An arginine stood out in the site studied here, its long, positively charged side chain rising from a strand just ahead of a serine and two glycines. The target was a bacterial integron gene cassette protein, and the binder a 125-residue nanobody, numbered sequentially rather than by an antibody scheme. All structures and outcomes were predictions, with no measured affinity behind them.

Target sequence: MLVRRIAVLDSAGIQHTVQEWGDFMRFQFADNTWSEWSRSGGRLLRGREHINPTDSDNVLEVAMTGEKLTVVQATE

Starting nanobody: QVQLVESGGGVVQPGRSLRLSCAASGSTSSILDMGWYRQAPGKQRELVASIRKILGPTNYADSVKGRFTISRDNSKNTMYLQMNSLKPEDTAVYYCYASVSYDGPPPDPSGYNYWGQGTQVTVSS

Computed backbone of the complex, before any changes:
């Protein structure tokens, strides 16, 4: 499920869109009711490229190359 | 692998405050979300609050809005839950969780979620 679109700048200052995709899970309780859906991990993609988060709140990294991407804004 | 350690739980009187901490270690750069669940005896586990790492949006359960505040220390991979105006119905074990990014299918039905061992909060006169 697509969660957000994240605008980033590459090292040349060119803007790209990173898609944030989330997986969701829920638990079945003993009375056969279900919990709310909660996030169970996710992926960051620029087109077909996997993107990794970093320790910084506003820096991402292209998994294959190590290129740093600077986060500008995010929208749902 | 991410390890999560909660602290700050305790026994307090109604109307008082507590601050919970969750320290993350291991592969912490992969974290996308962190948050708090709670479970009272005989009740279902429920989401209390969550925060996203990238541009840190927060989310709260209706029952805690205006009383609880979730935050992250950007430099220390530590998340906090400030709990003000505590009520007896807030009594529960509070669990820290983290959800991580991955490249491939999750290894089990829990996916890429990590949980702490829980910290007890008891609000009682």
């Amino acid at each position: 499920m697509l969660v957000r679109r994240i605008a980033v700048l590459d090292s040349a200052g060119i803007q790209h869109t990173v898609q944030e995709w989330g997986d969701f899970m829920r638990f079945q309780f003993a009375d056969n009711t279900w919990s709310e859906w909660s996030r169970s991990g996710g992926r960051l993609l620029r087109g077909r490229e996997h993107i990794n988060p970093t320790d910084s709140d506003n820096v991402l990294e292209v998994a294959m190359t190590g290129e740093k991407l600077t986060v500008v804004q995010a929208t749902e | 692998q991410v390890q999560l350690v909660e602290s700050g739980g305790g026994v307090v009187q109604p109307g008082r405050s507590l601050r919970l901490s969750c320290a993350a270690s291991g592969s912490t750069s992969s974290i996308l979300d962190m948050g708090w669940y709670r479970q009272a005896p005989g009740k279902q586990r429920e989401l209390v609050a969550s925060i996203r790492k990238i541009l840190g949006p927060t989310n709260y359960a209706d029952s805690v809005k205006g009383r609880f505040t979730i935050s992250r220390d950007n430099s220390k991979n530590t998340m906090y839950l400030q709990m003000n105006s505590l009520k007896p119905e807030d009594t529960a074990v509070y669990y820290c969780y983290a959800s991580v990014s991955y490249d491939g299918p999750p290894p089990d039905p829990s996916g890429y979620n990590y949980w702490g061992q829980g910290t007890q909060v008891t609000v009682s006169s």

That arginine, target Arg39, lay against CDR1, while CDR2 reached target Arg4 and Ile6, and CDR3 ran along target Gly41 to Arg43. Each round mutated the current lead, initially the starting nanobody, and was judged against it.

In round 1, Leu32→Arg/Leu55→His was predicted to be damaging. Leu32 in CDR1 had rested on target Arg39, Gly42, Leu44 and Pro53, and Leu55 in CDR2 on target Val71, Gln73 and Ala74. The variant could not be placed reliably. Polar replacements probably suited these largely nonpolar patches poorly, though neither was tested alone.

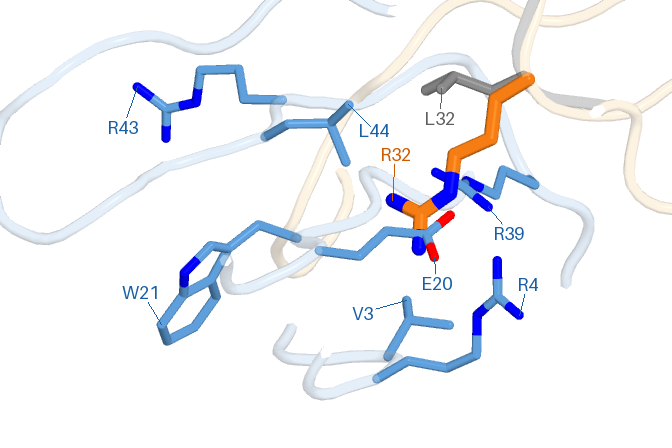
Leu32→Arg, laid onto the earlier design's pose near target Arg39 and Leu44, with the old side chain gray, the new one orange and target residues blue. These views use one predicted model apiece and draw its polar contacts as dashes; only those that persist from model to model count as bonds in the text.

Round 2 tried Asp33→His in CDR1, which was predicted to be damaging. The aspartate had formed a salt bridge with target Arg39, and the variant had no dependable binding mode. A mostly neutral, rigid ring may have given up that attraction without fitting well enough to compensate.

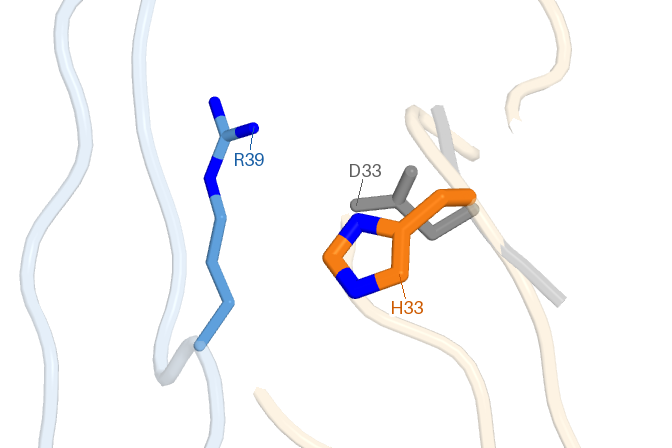
Asp33→His beside target Arg39.

Arg52→Leu/Ile54→Val/Gly56→Ser, all in CDR2, was predicted to be advantageous in round 3. Leu52 kept contact with target Arg4 while removing a positive charge close to Arg4 and Arg39. Val54 retained the backbone hydrogen bond to Arg4 and contact with Ile6 and Val71, but lost Leu44 and Leu60. Ser56 and the Leu55 backbone gained hydrogen bonds to target Asp57, which lost its salt bridge to binder Arg72. Reduced repulsion and the new bonds may both have helped. This became the current lead.

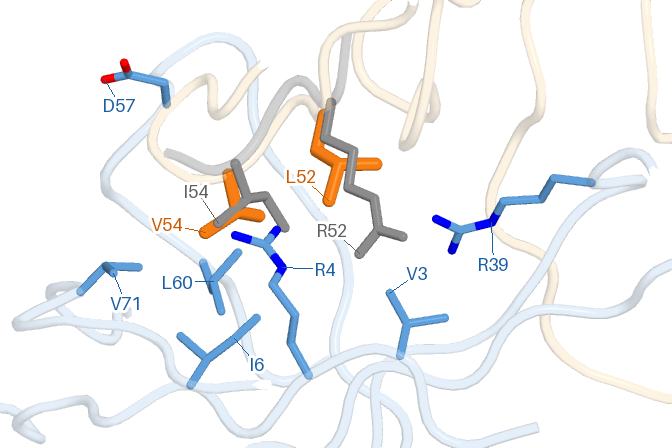
Ile54→Val and Arg52→Leu near target Arg4, Ile6, Arg39 and Val71.

For Asp33→Glu/Leu52→Phe/Lys53→Leu, in round 4, the prediction was strongly damaging. In the current lead, Asp33 touched target Arg39, Leu52 touched Arg4, and Lys53 hydrogen-bonded to the Thr54 backbone beside Asp55. No trustworthy complex emerged. Added bulk or the loss of the lysine's amine could have been responsible.

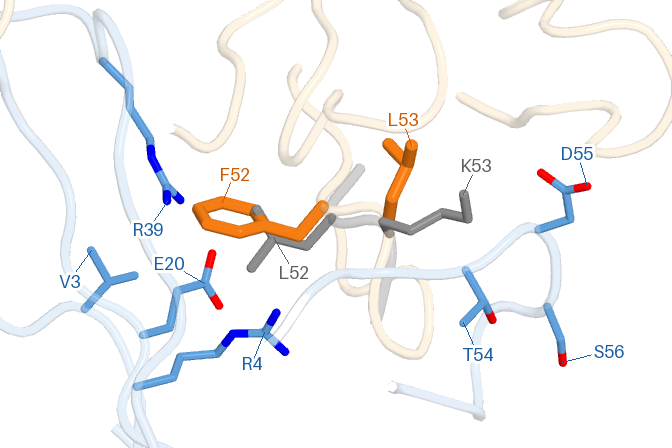
Leu52→Phe and Lys53→Leu near target Arg4, Thr54 and Asp55.

Round 5 combined Ser29→Val/Ser99→Lys/Tyr102→Asn and was predicted to be severely damaging. Ser29 in CDR1 had only grazed the target. In CDR3, Ser99 had hydrogen-bonded to the target Arg39 backbone, while Tyr102 bonded to Asp23 and covered Gly41 to Arg43. The variant's placement was uncertain; plausibly asparagine was too short, or lysine was unwelcome near Arg39.

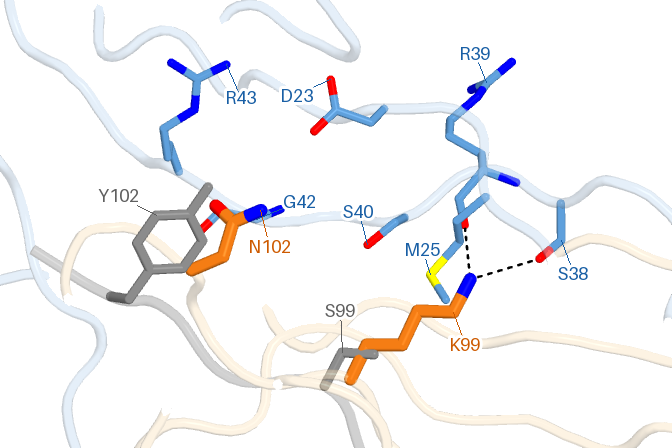
Tyr102→Asn and Ser99→Lys near target Asp23, Arg39 and Arg43.

Ser99→Ala/Tyr102→Trp was predicted to be damaging in round 6. It removed both hydroxyls, which had been positioned to bond with the target Arg39 backbone and Asp23, and no reliable pose remained to show which mattered.

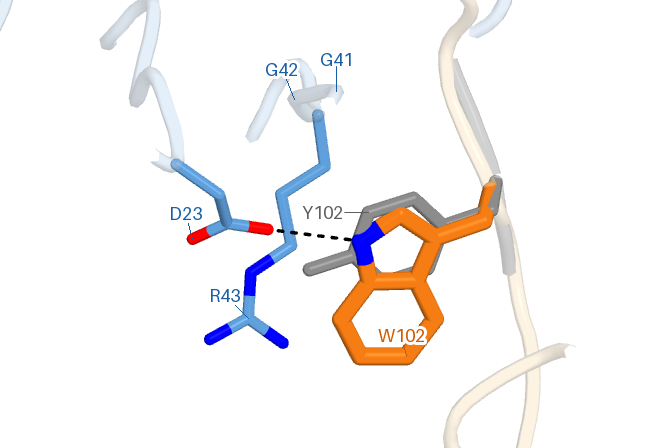
Tyr102→Trp near target Asp23 and Gly41 to Arg43.

Round 7 tested Tyr102→Trp alone, and it was predicted to be strongly damaging. Again the complex was unresolved, so this mutation sufficed to unsettle it. The larger indole probably could not reproduce tyrosine's fit over target Gly41 and Gly42 while also bonding to Asp23.

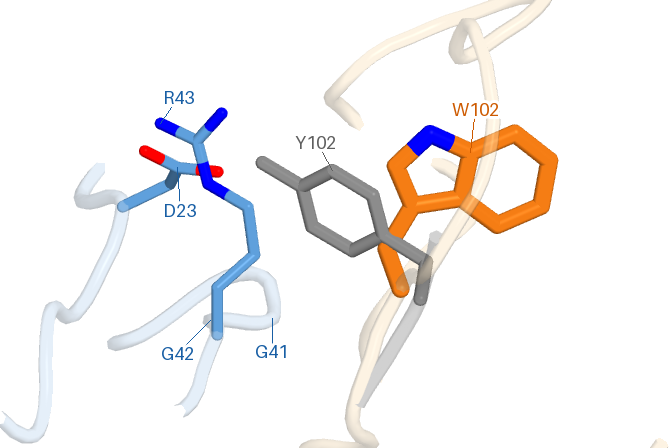
Tyr102→Trp as a single mutation, beside target Asp23, Gly42 and Arg43.

In round 8, the prediction for Leu32→Phe/Tyr102→His/Pro107→Tyr was damaging. His102 kept a hydrogen bond to target Asp23 and added one to Arg43, but no longer packed against either. Phe32 exchanged target Gly42 for Glu20, and binder Asp33 left Arg39 and lay near the like-charged Glu20. Position 107 in CDR3 made no lasting contact before or after. Poorer packing and repulsion may have outweighed the added bonding.

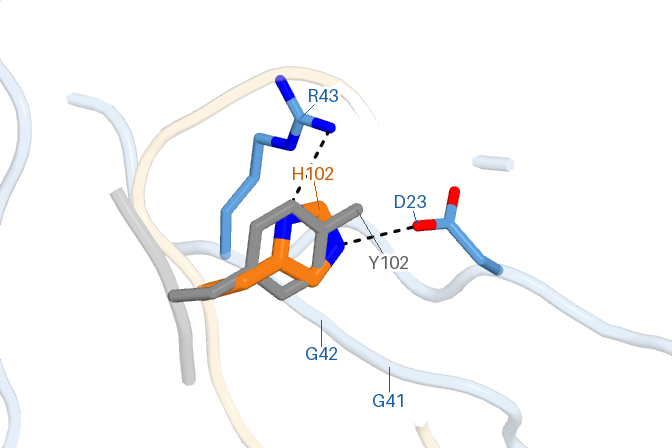
Tyr102→His near target Asp23, Gly42 and Arg43.

Round 9 introduced Asp33→Leu/Asp103→Ser, predicted to be strongly advantageous. Leu33 lay against target Arg39, whose hydrocarbon stem can accommodate a nonpolar partner. Ser103 in CDR3 still touched target His50, without the aspartate's hydrogen bond. Framework Tyr37 newly contacted target Met25 and Phe27 and bonded to Ser38, although Leu32, Leu52 and Lys53 each lost a contact. Shedding two carboxylates, which are costly to bury, may have let the framework settle closer. Both mutations were carried into the current lead, their separate contributions unknown.

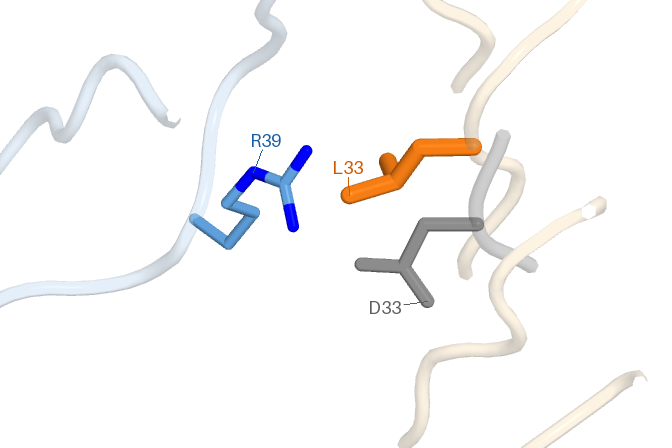
Asp33→Leu beside target Arg39.

Ser101→Asp in CDR3 was predicted to be severely damaging in round 10. Either residue touched target Pro53, but the nanobody shifted: Tyr37 and Arg45 lost target Phe27, and Tyr37 lost its bond to Ser38. A larger, charged group beside the proline apparently disturbed distant framework contacts.

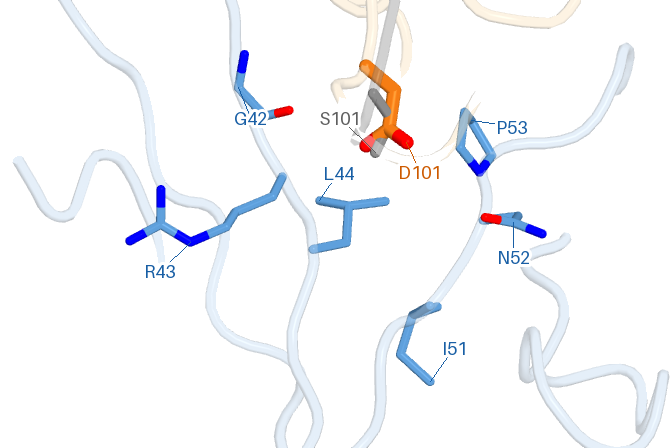
Ser101→Asp near target Asn52 and Pro53.

Round 11 brought Ser30→Lys in CDR1, predicted to be advantageous. The serine had merely brushed target Pro53, whereas lysine packed against Asn52, presumably through its greater reach. Leu32 regained target Pro53 and framework Gln44 bonded to the target Ser35 backbone, while Gly104 lost a backbone bond to His50. The lysine joined the current lead.

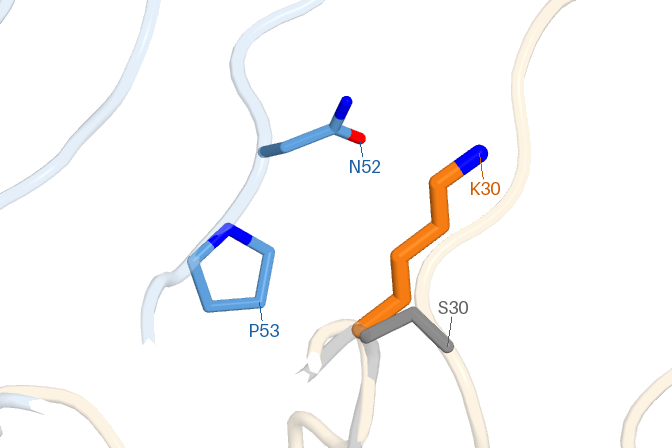
Ser30→Lys beside target Asn52 and Pro53.

Pro57→Ser in CDR2, tried in round 12, was predicted to be damaging. Packing against target Arg4 gave way to a hydrogen bond, while framework Tyr37 lost packing on target Ser38, and Gln44 lost Ser35. The new bond perhaps failed to repay the loss of proline's rigidity and nonpolar surface.

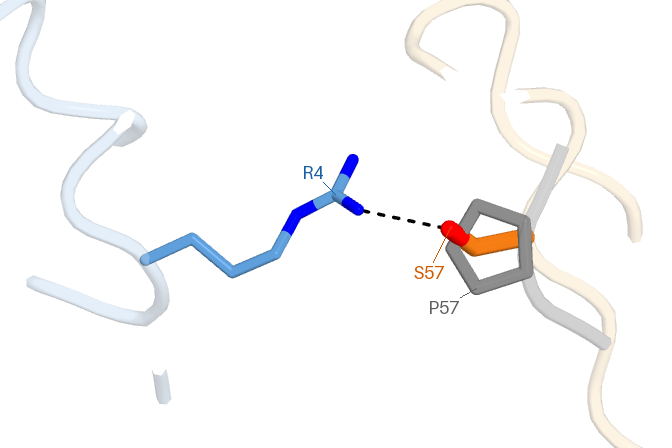
Pro57→Ser beside target Arg4.

In round 13, Tyr102→Phe was predicted to be strongly damaging. The ring still lay on target Gly42 and Arg43, but its contact and hydrogen bond with Asp23 disappeared, as did its backbone bond to His50. Because only a hydroxyl had been removed, that group appeared to anchor the loop.

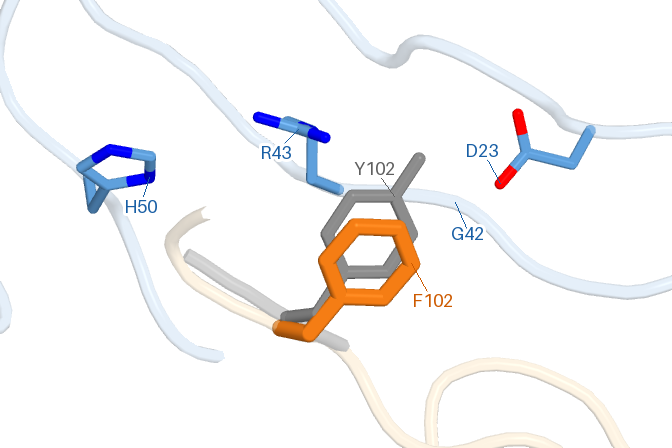
Tyr102→Phe near target Asp23, Gly42, Arg43 and His50.

Leu33→Thr/Pro57→Thr/Ser99→Arg was predicted to be severely damaging in round 14. Leu33 and Pro57 had leaned on target Arg39 and Arg4, respectively, and Ser99 had bonded to the Ser40 backbone. No credible arrangement was found. Lost nonpolar packing or a bulky cation near Arg39 could each explain this.

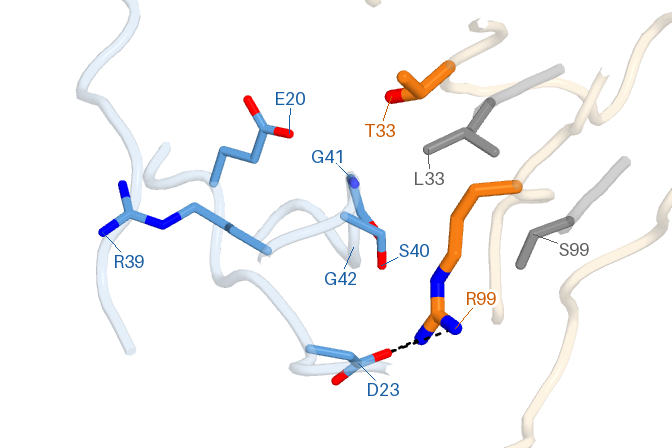
Ser99→Arg and Leu33→Thr near target Arg39, Ser40 and Gly41.

Round 15 tested Ser103→Arg, predicted to be tolerated, with essentially no change. Arginine touched target His50 as serine had, although Leu32 lost target Pro53. The position seemed to have room for a long side chain without rewarding it, and the current lead kept serine.

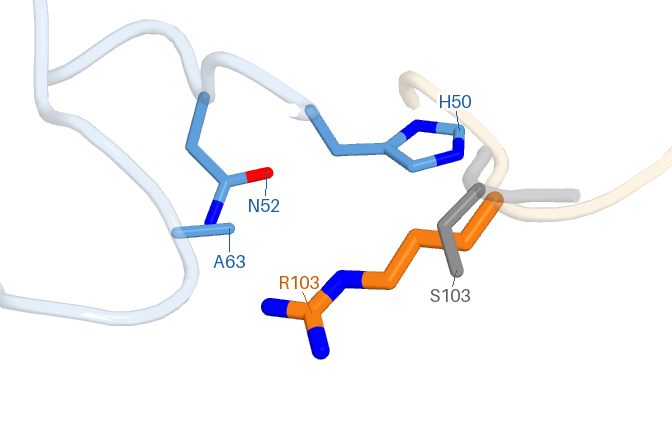
Ser103→Arg near target His50 and Asn52.

In round 16, Leu32→Trp/Tyr97→Ile was predicted to be strongly damaging. Trp32 lost target Gly42 but reached Ile6 and Leu60 and bonded to Glu20. In CDR3, Tyr97 had packed against target Met25 and Ser40 and bonded to the Ser40 backbone; isoleucine only skimmed Met25. Binder Gln44 and Leu55 also lost hydrogen bonds. The indole's added contacts seemingly could not offset these losses, and may have caused some.

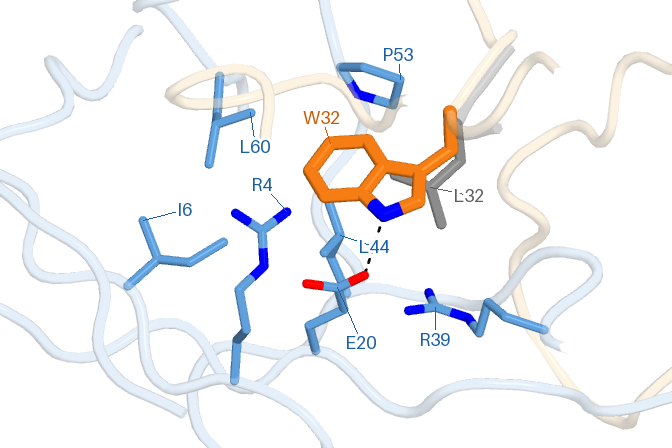
Leu32→Trp near target Ile6, Glu20, Leu44 and Leu60.

The best design was therefore that of round 11, carrying Ser30→Lys/Asp33→Leu/Arg52→Leu/Ile54→Val/Gly56→Ser/Asp103→Ser. It had a confidently modelled interface and was predicted to be far better than the start.

Final nanobody: QVQLVESGGGVVQPGRSLRLSCAASGSTSKILLMGWYRQAPGKQRELVASILKVLSPTNYADSVKGRFTISRDNSKNTMYLQMNSLKPEDTAVYYCYASVSYSGPPPDPSGYNYWGQGTQVTVSS

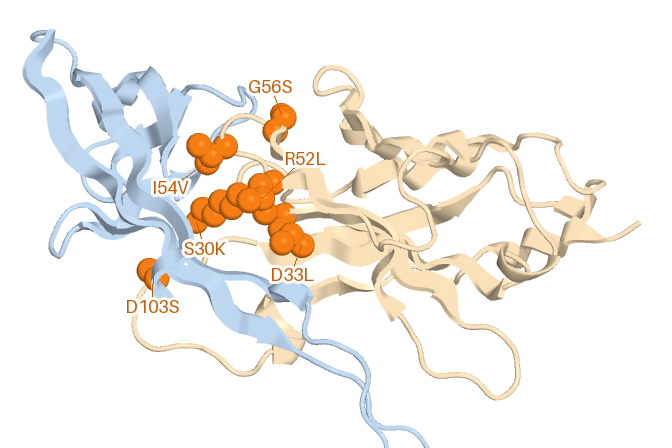
The final complex, with the target pale blue, the binder pale orange and side chains differing from the start as orange spheres.

Most clearly, the predictions favored tyrosine at binder position 102, with its ring over target Gly42 and Arg43 and its hydroxyl at Asp23. They also favored a small, neutral serine at 101 beside target Pro53, proline at 57 against Arg4, and a long lysine at 30 reaching Asn52. Mutations made in combination supported leucines at 33 and 52 around target Arg39, valine at 54 on Ile6 and Val71, and serine at 56 bonding to Asp57. Leu32, Leu55, Tyr97 and Ser99 appeared worth keeping, though none was mutated alone, as did the framework contacts from Tyr37 and Gln44 to target Met25, Phe27, Ser35 and Ser38. Position 103 accepted serine or arginine. The predictions argued against replacing Tyr102, acidifying position 101 or putting histidine at 33 and, less certainly, against enlarging Leu32 or placing positive charge near the target's arginines.